Q: The target is a bacterial DUF7448 domain-containing protein.

Target sequence: MINSPLVGKIIIGMKIASDKMAVKFETTEGEIIARADADCCSHTWIEHIELPAMGFPAKVVNIESLGIEDVTPEDDDCGCTLAYICKITTNRGELILDYRNESNGYYGGNLVWPDDTGFYGGVSGQNISNEDWVEVNE

Starting minibinder sequence: RLEEVDARREAVRQQYKPRLNAAGGDSAERDRIHAAMEADLDDIVPELKQVLRELRARRRGRNQ

Modelled complex:
């Protein structure tokens, strides 16, 4: 289980930062932004978003991790690029976030969610989004 | 197996994040914290690297 204020909310739209380092969930109760956080010497971004098949509005039931894949490029065999698959279950279908972190194996990253007051605890502050919002497509 | 090793690595990283946040731009303190974190990861990262080597070798063998 992933602790997030998005659980129980009704999503009415989604945007992603053009640098892929933040995703905004527009809900009936306001905006919730998940941010890609990374340790120094590593980089985290959102590679792919799959929208719920039946569209919005969609009420979030649960958020969970589905797993991790090694997606390190063939020409970077000494590196460590991992894909993390996050599933957001809604009453309108599943919303999938595929986010990735590239590192040397010692460092890493993750998505961070705000608390109920909008505060982001536990961020490294090295992976800062431009927050130039664009619509999530396909 | 990858998930298990990554979770152990992630737990260590999360223990050190509050200290890194508190250090801010103090590079000497951040270097000390990173050194401590890397020392704790020395038991985990070699296992992570071995898991990745095995996965990549299996992919290469299947593609031949």
């Amino acid at each position: 289980m992933i602790n997030s204020p998005l659980v129980g909310k009704i999503i009415i739209g989604m945007k992603i930062a053009s640098d892929k380092m933040a995703v905004k969930f527009e809900t009936t109760e306001g905006e919730i932004i998940a941010r890609a956080d990374a340790d120094c010497c590593s980089h985290t971004w959102i590679e792919h978003i799959e929208l719920p098949a039946m569209g919005f509005p969609a009420k979030v039931v649960n958020i969970e991790s589905l797993g991790i894949e090694d997606v390190t490029p063939e020409d970077d065999d000494c590196g460590c690029t991992l894909a993390y698959i996050c599933k957001i279950t809604t009453n309108r279908g599943e919303l999938i976030l595929d986010y990735r972190n590239e590192s040397n194996g010692y460092y890493g990253g993750n998505l961070v969610w705000p608390d109920d007051t909008g505060f982001y605890g536990g961020v490294s502050g090295q992976n800062i989004s431009n927050e130039d919002w664009v619509e999530v497509n396909e | 197996r990858l998930e298990e090793v990554d979770a152990r690595r992630e737990a260590v990283r999360q223990q050190y994040k509050p200290r890194l946040n508190a250090a801010g731009g103090d590079s000497a303190e951040r270097d000390r914290i990173h050194a401590a974190m890397e020392a704790d990861l020395d038991d985990i990262v070699p296992e992570l690297k071995q898991v990745l080597r095995e996965l990549r070798a299996r992919r290469r063998g299947r593609n031949q």

All structures and outcomes here are computed predictions, not laboratory measurements.

What does Glu3Val, in the binder's first helix, do?

A: The modelled interface is essentially unchanged, so the starting design remains the running best. Valine rests against target Ile68 just as glutamate does, which suggests that this contact does not need the charge.

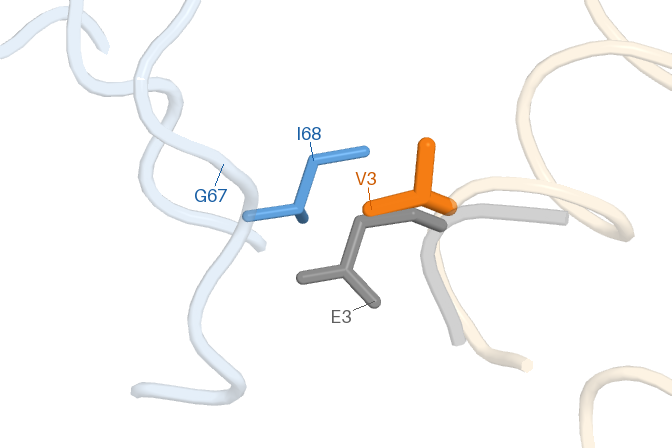
Glu3Val is shown with target Gly67 and Ile68, with the old side chain gray, the new one orange and target residues blue. In every panel, a dashed line is a polar contact in that particular model; some don't hold up in repeat predictions, and the text doesn't count them.

Q: What about Asp6Asn + Asp42Lys, one in each helix?

A: The modelled interface improves, and this becomes the running best. Asn6 still lies against target Ile68 but loses aspartate's contacts with target Tyr84, while Lys42 only grazes target Tyr106, where aspartate makes a hydrogen bond. Elsewhere, binder Arg13 gains packing against target Tyr107 and Tyr120, and binder Gln14 hydrogen-bonds to the latter. Shedding negative charge may suit this acidic target, though neither mutation can be credited alone.

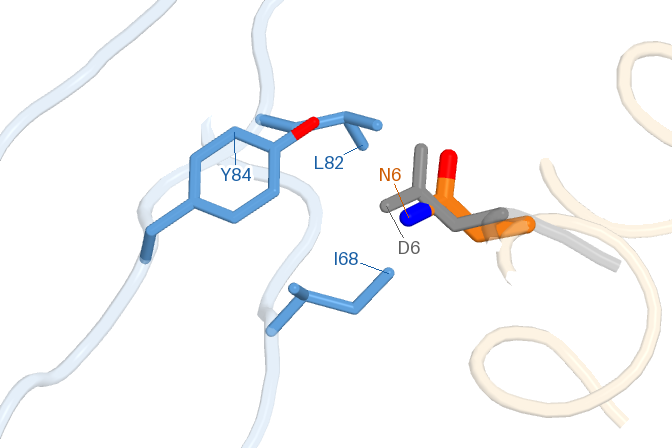
Asp6Asn is shown with target Ile68, Leu82 and Tyr84.

Q: How does Glu10Asp + Leu41Glu + Leu52Tyr + Arg56Asn fare?

A: The modelled interface deteriorates sharply, with no reliable placement of the binder. In the running best, Glu10 is peripheral, but the other positions line the second helix's binding face. Leu41 meets target Tyr106, Leu52 meets target Asp70 and Cys80, and Arg56 forms a salt bridge with that aspartate. Losing the bridge and putting a charge against an aromatic ring could both contribute.

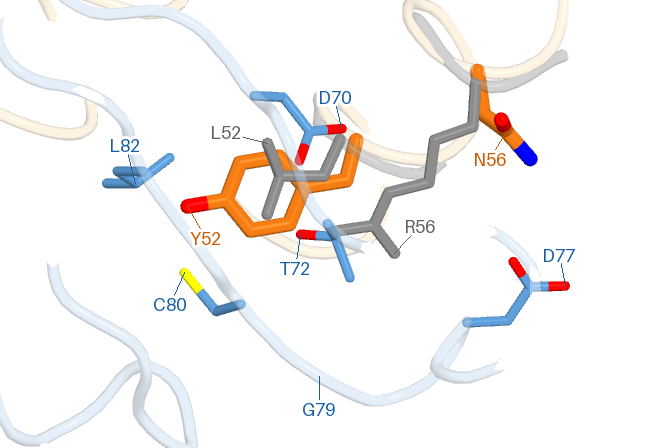
Leu52Tyr + Arg56Asn is overlaid on the earlier design's pose beside target Asp70, Thr72, Asp77, Gly79, Cys80 and Leu82.

Q: And Arg9Met + Lys17Trp + Val45Ile + Lys49Thr?

A: The modelled interface deteriorates greatly, leaving the binder's position uncertain. Methionine cannot reproduce Arg9's hydrogen bonds to target Tyr84 and the backbone of target Gly105 and Tyr107. Threonine is probably too short to replace Lys49 at the backbone of target Cys78 and Asn104. The other mutations add bulk where Lys17 meets target Phe119 and Tyr120 and Val45 meets target Gly105 and Tyr106. Their separate effects are unknown.

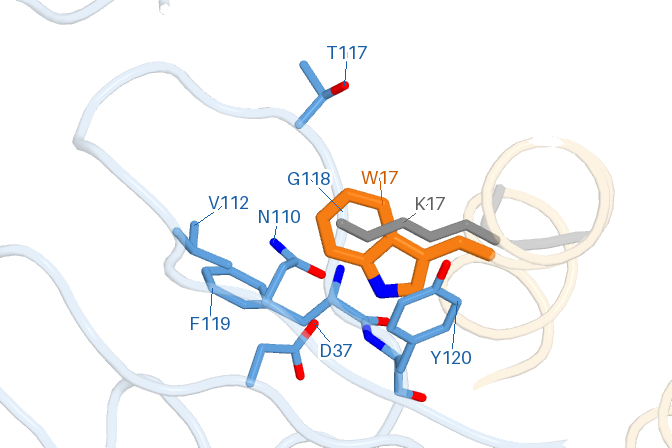
Lys17Trp is overlaid on the earlier design's pose near target Asp37, Asn110, Phe119 and Tyr120.

Q: What happens with Arg13Tyr + Leu52Met?

A: The modelled interface deteriorates. In the first helix, Tyr13 nestles among target Tyr106, Tyr107, Phe119 and Tyr120 but gives up arginine's salt bridge to target Asp39. Met52 keeps leucine's contacts and adds target Leu82, while binder Met37 loses its packing against target Tyr107. The new packing apparently fails to cover the losses.

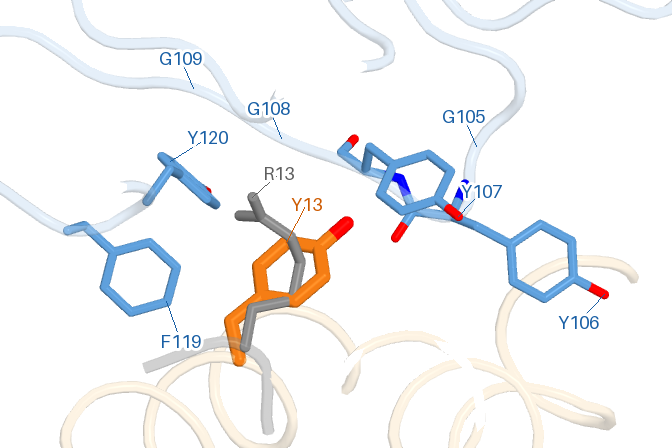
Arg13Tyr is shown with target Tyr106, Tyr107, Gly108, Phe119 and Tyr120.

Q: What does Arg1Asn do at the binder's N-terminus?

A: It improves the modelled interface and is carried forward. Neither residue makes a lasting contact with the target, and binder Gln14 and Arg30 lose hydrogen bonds to target Tyr120, so the contacts do not explain the gain.

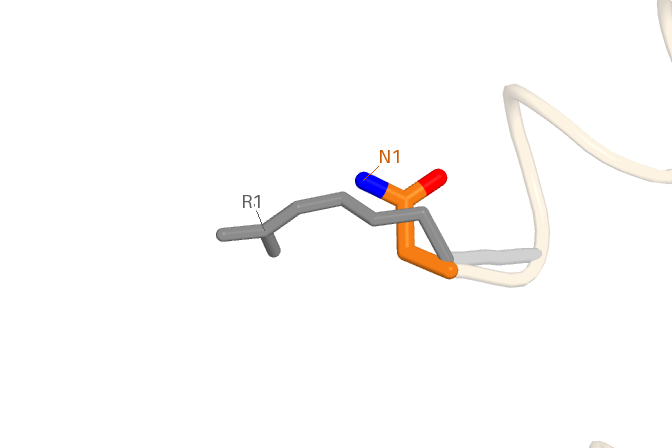
Arg1Asn is shown with no target residue close enough to draw.

Q: How about Leu20Gln, late in the first helix?

A: The modelled interface deteriorates. Both side chains merely brush target Asp39, and binder Lys17 even gains a salt bridge to target Asp37. The contacts offer no clear cause, though leucine may support the binder's own fold better than polar glutamine.

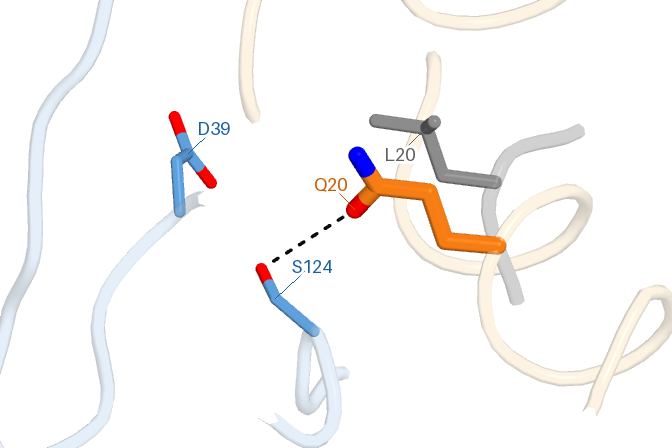
Leu20Gln is shown with target Asp39 and Ser124.

Q: And Arg30Pro, early in the second helix?

A: Here too the modelled interface deteriorates. Arginine lightly touches target Asp39 and Val123, whereas proline has no consistent partner. Proline removes a positive charge near an aspartate and lacks the backbone NH used in helical hydrogen bonds, and either could matter.

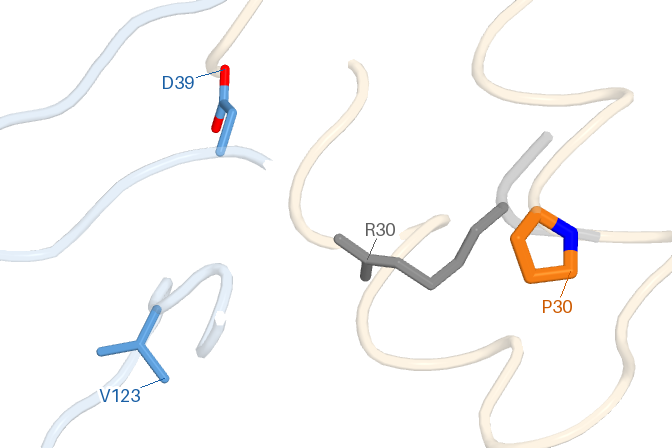
Arg30Pro is shown with target Asp39 and Val123.

Q: What comes of Asn6Asp + Asn21His + Ala36Glu + Lys42Pro?

A: The modelled interface deteriorates badly. Asp6 stays against target Ile68, and position 36 stays off the target. His21 leans on target Phe119, replacing asparagine's hydrogen bond to that residue's backbone and its contact with target Gly118. Pro42 loses a faint contact with target Tyr106, and binder His34 loses its packing against target Tyr107. A proline in mid-helix is a plausible cause, but it is not isolated.

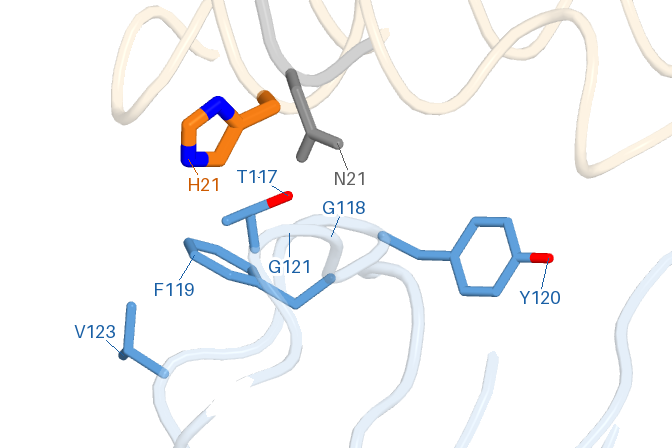
Asn21His is shown with target Gly118, Phe119 and Tyr120.

Q: What does Pro46Lys do in the second helix?

A: The modelled interface holds about level, and the running best stays as it is. Neither residue engages the target. Binder Lys17 gains a hydrogen bond to the backbone of target Thr117, without evident benefit.

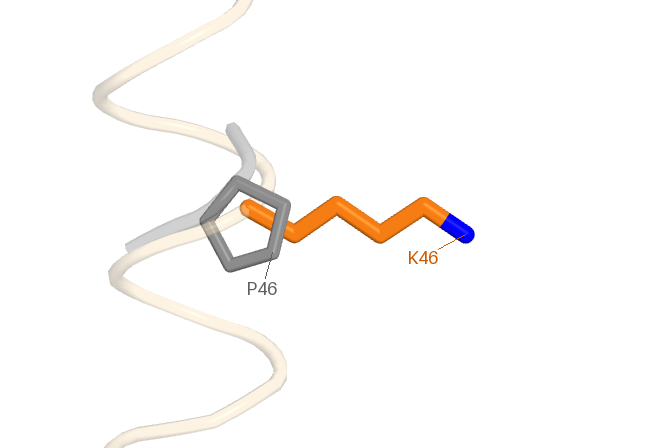
Pro46Lys is shown with no target residue within drawing range.

Q: And Ala35Arg + Ala36Glu + Pro46Lys + Gln50Arg, all in that helix?

A: The modelled interface improves, and all four mutations join the running best. None of these positions has a steady target contact before or after, but binder Gln14 and Arg30 regain their hydrogen bonds to target Tyr120. The effect may be indirect, through a more regular helix or a more positive charge, although Pro46Lys alone makes no clear difference.

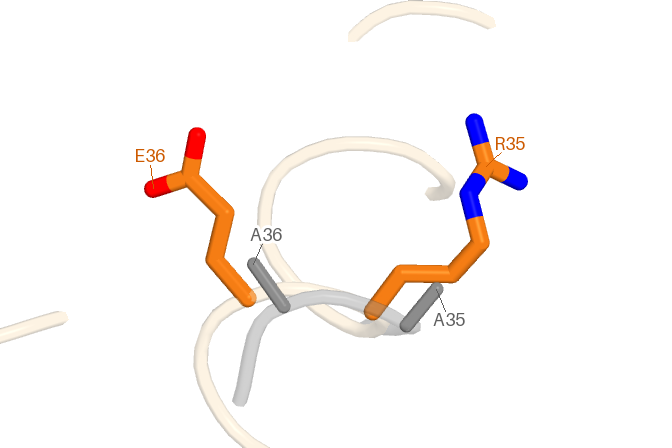
Ala35Arg + Ala36Glu is shown with no target residue near enough to draw.

Q: How does Asn6Arg + Arg13His + Glu38Lys + Leu41Lys compare?

A: The modelled interface deteriorates steeply, and no dependable arrangement emerges. In the running best, Asn6 touches target Ile68, while binder Arg13, Glu38 and Leu41 all hold the target loop carrying Tyr106 and Tyr107. Shortening the arginine, reversing the glutamate's charge and replacing the leucine with a charged residue probably disrupt that hold.

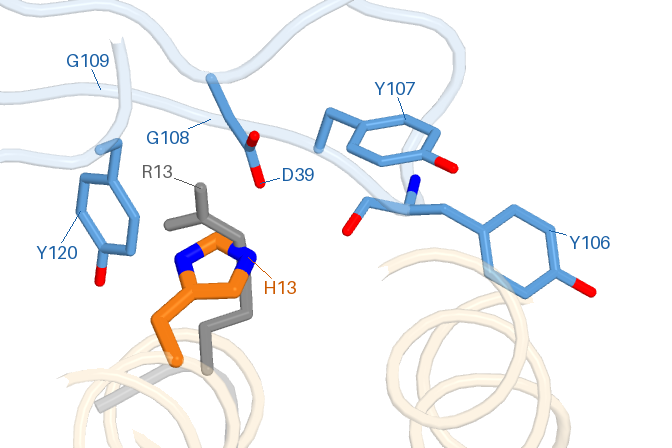
Arg13His is overlaid on the earlier design's pose beside target Asp39, Tyr106, Tyr107, Gly108 and Tyr120.

Q: What about Glu10Trp, in the first helix?

A: With this mutation the modelled interface deteriorates. Glutamate skims target Tyr84 and Tyr120, but tryptophan settles against neither. Binder Arg13 and Gln14 lose contacts with target Tyr120, and Arg13 also loses its hydrogen bond to the backbone of target Tyr106. The large ring seems to unsettle its neighbours.

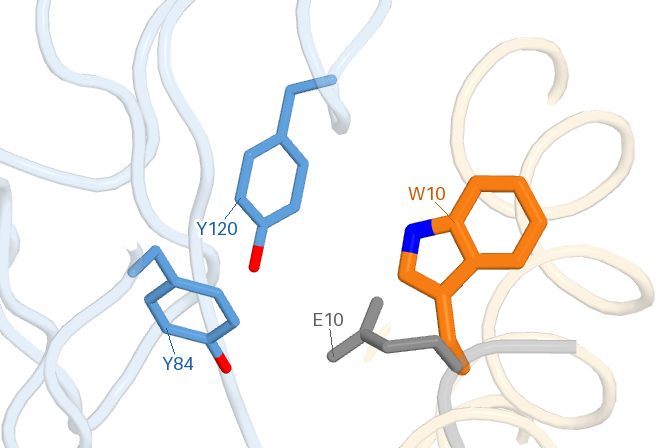
Glu10Trp is shown with target Tyr84 and Tyr120.

Q: And Asn21Lys, further along that helix?

A: The modelled interface deteriorates. Asparagine fits against target Gly118, while lysine finds no stable contact, and binder Arg13 and Gln14 suffer the same losses as with Glu10Trp. A compact side chain may fit this loop better, even though the target is acidic overall.

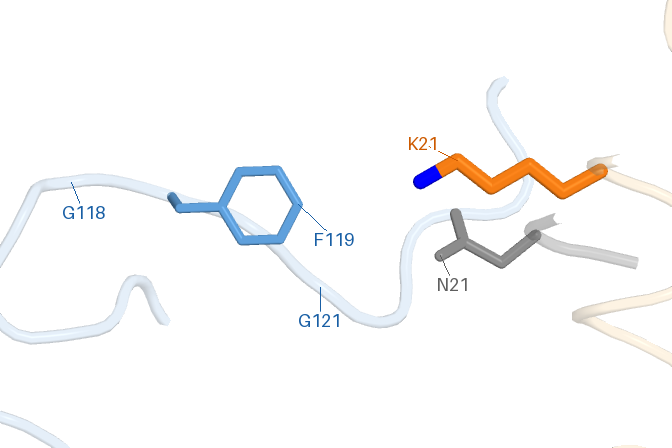
Asn21Lys is shown with target Gly118, Phe119 and Gly121.

Q: What is the result of Glu38Phe + Val45Phe, in the second helix?

A: The modelled interface deteriorates severely, and the binder cannot be placed with confidence. Phenylalanine cannot make Glu38's hydrogen bond to target Tyr107, and it may be too large for Val45's place against target Gly105 and Tyr106. Either mutation, or both, could be responsible.

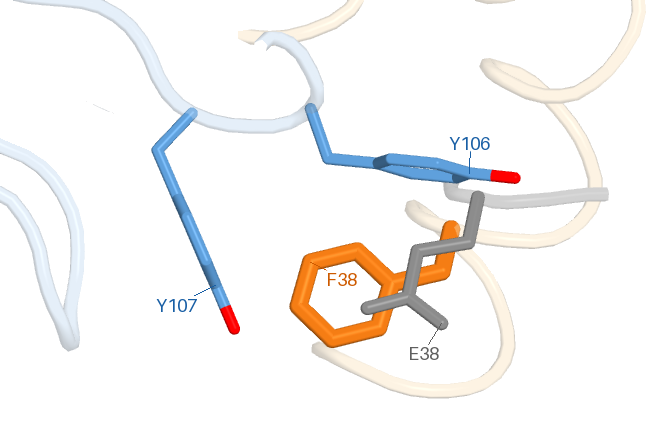
Glu38Phe is overlaid on the earlier design's pose beside target Tyr106 and Tyr107.

Q: How about Arg13Ile + Gln14Trp + Val45Ile + Arg59Tyr?

A: This variant's modelled interface deteriorates greatly. Ile13 loses the salt bridge to target Asp39 and scarcely reaches the target's Tyr106 loop. Trp14 gives up the hydrogen bond to target Tyr120, and Tyr59, late in the second helix, gives up a salt bridge to target Asp70. Ile45 keeps valine's contacts, so the lost polar interactions seem the likelier cause.

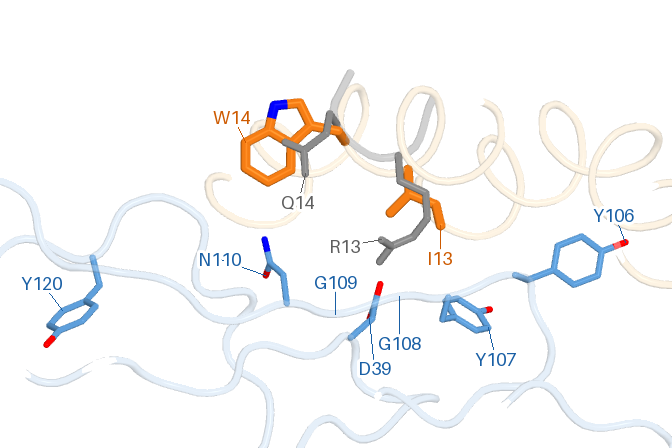
Arg13Ile + Gln14Trp is shown with target Asp39, Tyr106, Tyr107, Gly108, Asn110 and Tyr120.

Q: And Arg13Met + Arg59Tyr?

A: Again the modelled interface deteriorates sharply. Met13 retains only packing against target Tyr107, and Tyr59 has no lasting contact, so the salt bridges to target Asp39 and Asp70 both vanish. Methionine offers a flexible chain without arginine's charge or hydrogen-bond donors, which probably matters, though its share of the loss is not isolated.

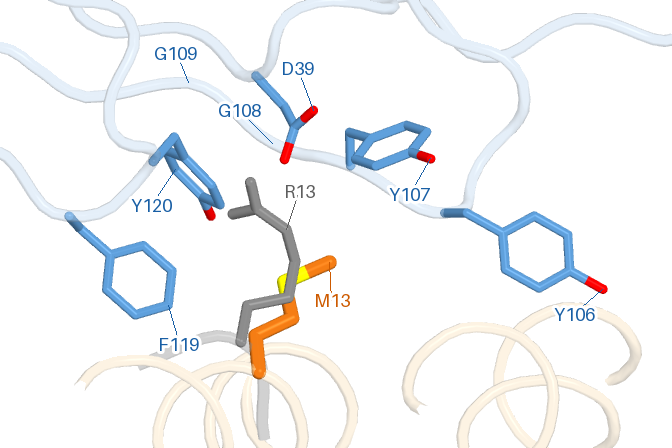
Arg13Met is shown with target Asp39, Tyr106, Tyr107, Gly108 and Tyr120.

Q: What does Leu2Trp + Arg9Lys + Glu38Arg + Val45Pro do?

A: The modelled interface deteriorates by a wide margin, leaving no trustworthy pose. Tryptophan adds bulk where Leu2 meets target Ile68, and lysine lacks the branched tip with which Arg9 links target Tyr84, Gly105 and Tyr107. Arg38 reverses a charge beside that last tyrosine, and Pro45 may kink the second helix. Any of these could contribute.

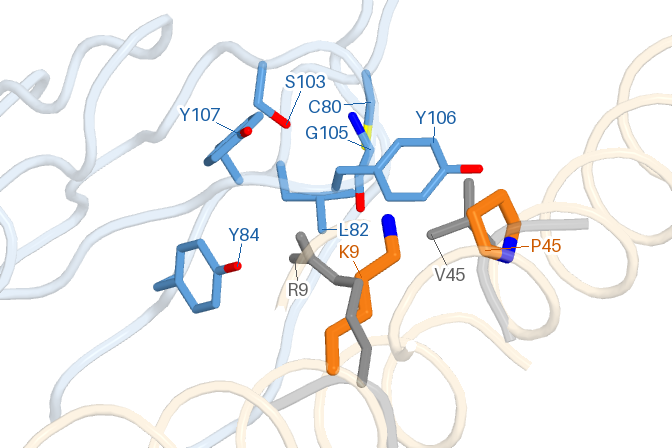
Arg9Lys + Val45Pro is overlaid on the earlier design's pose near target Tyr84, Gly105, Tyr106 and Tyr107.

Q: What about Arg56His, in the second helix?

A: The modelled interface deteriorates greatly. Arginine forms salt bridges with target Asp70 and Asp77, and hydrogen-bonds to target Thr72 and the backbone of target Asp77 and Gly79. Histidine, shorter and mostly neutral, only grazes target Asp70, Thr72 and Pro73. Distant binder Arg13 and Gln14 lose contacts too, suggesting that Arg56 helps position the whole binder.

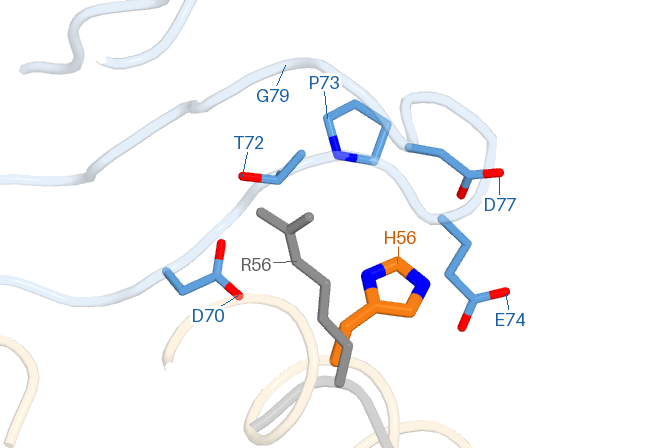
Arg56His is shown with target Asp70, Thr72, Pro73, Asp77 and Gly79.

Q: Which design is best overall?

A: It is the one carrying Arg1Asn + Asp6Asn + Ala35Arg + Ala36Glu + Asp42Lys + Pro46Lys + Gln50Arg. Its modelled interface improves greatly on the start and is predicted with confidence.

Final sequence: NLEEVNARREAVRQQYKPRLNAAGGDSAERDRIHREMEADLKDIVKELKRVLRELRARRRGRNQ

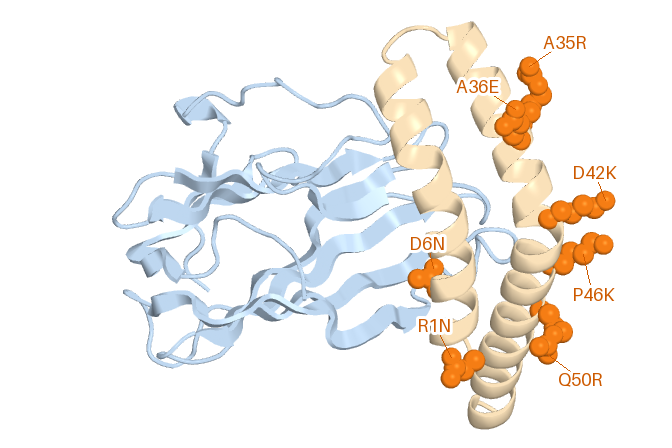
The final complex is shown with the target pale blue, the binder pale orange and side chains that differ from the start as orange spheres.

Q: What does this target want from a binder?

A: The predictions favor arginines that reach the target's acidic side chains and loop backbones. Binder Arg56, at target Asp70 and Asp77, has the most direct support. Binder Arg13 at target Asp39, Arg9 at target Tyr84 and Arg59 at target Asp70 also look important, as does Lys49 at the target backbone, though that evidence comes from combined mutations.

Around target Tyr106 and Tyr107, they favor keeping binder His34 and Glu38 for packing and hydrogen bonding, with moderately sized hydrophobic residues at Met37, Leu41 and Val45. Binder Gln14, Lys17, compact Asn21 and Arg30 hold the target loop from Gly118 to Tyr120, while binder Leu2 and Leu52 cover target Ile68 and Cys80, respectively.

The predicted gains come from mutations at the edge of the interface or away from it. The predictions disfavor replacing the anchoring arginines, adding bulky aromatics beside the target's tyrosines, introducing prolines into the second helix, and swapping binder Leu20 for glutamine or Asn21 for lysine.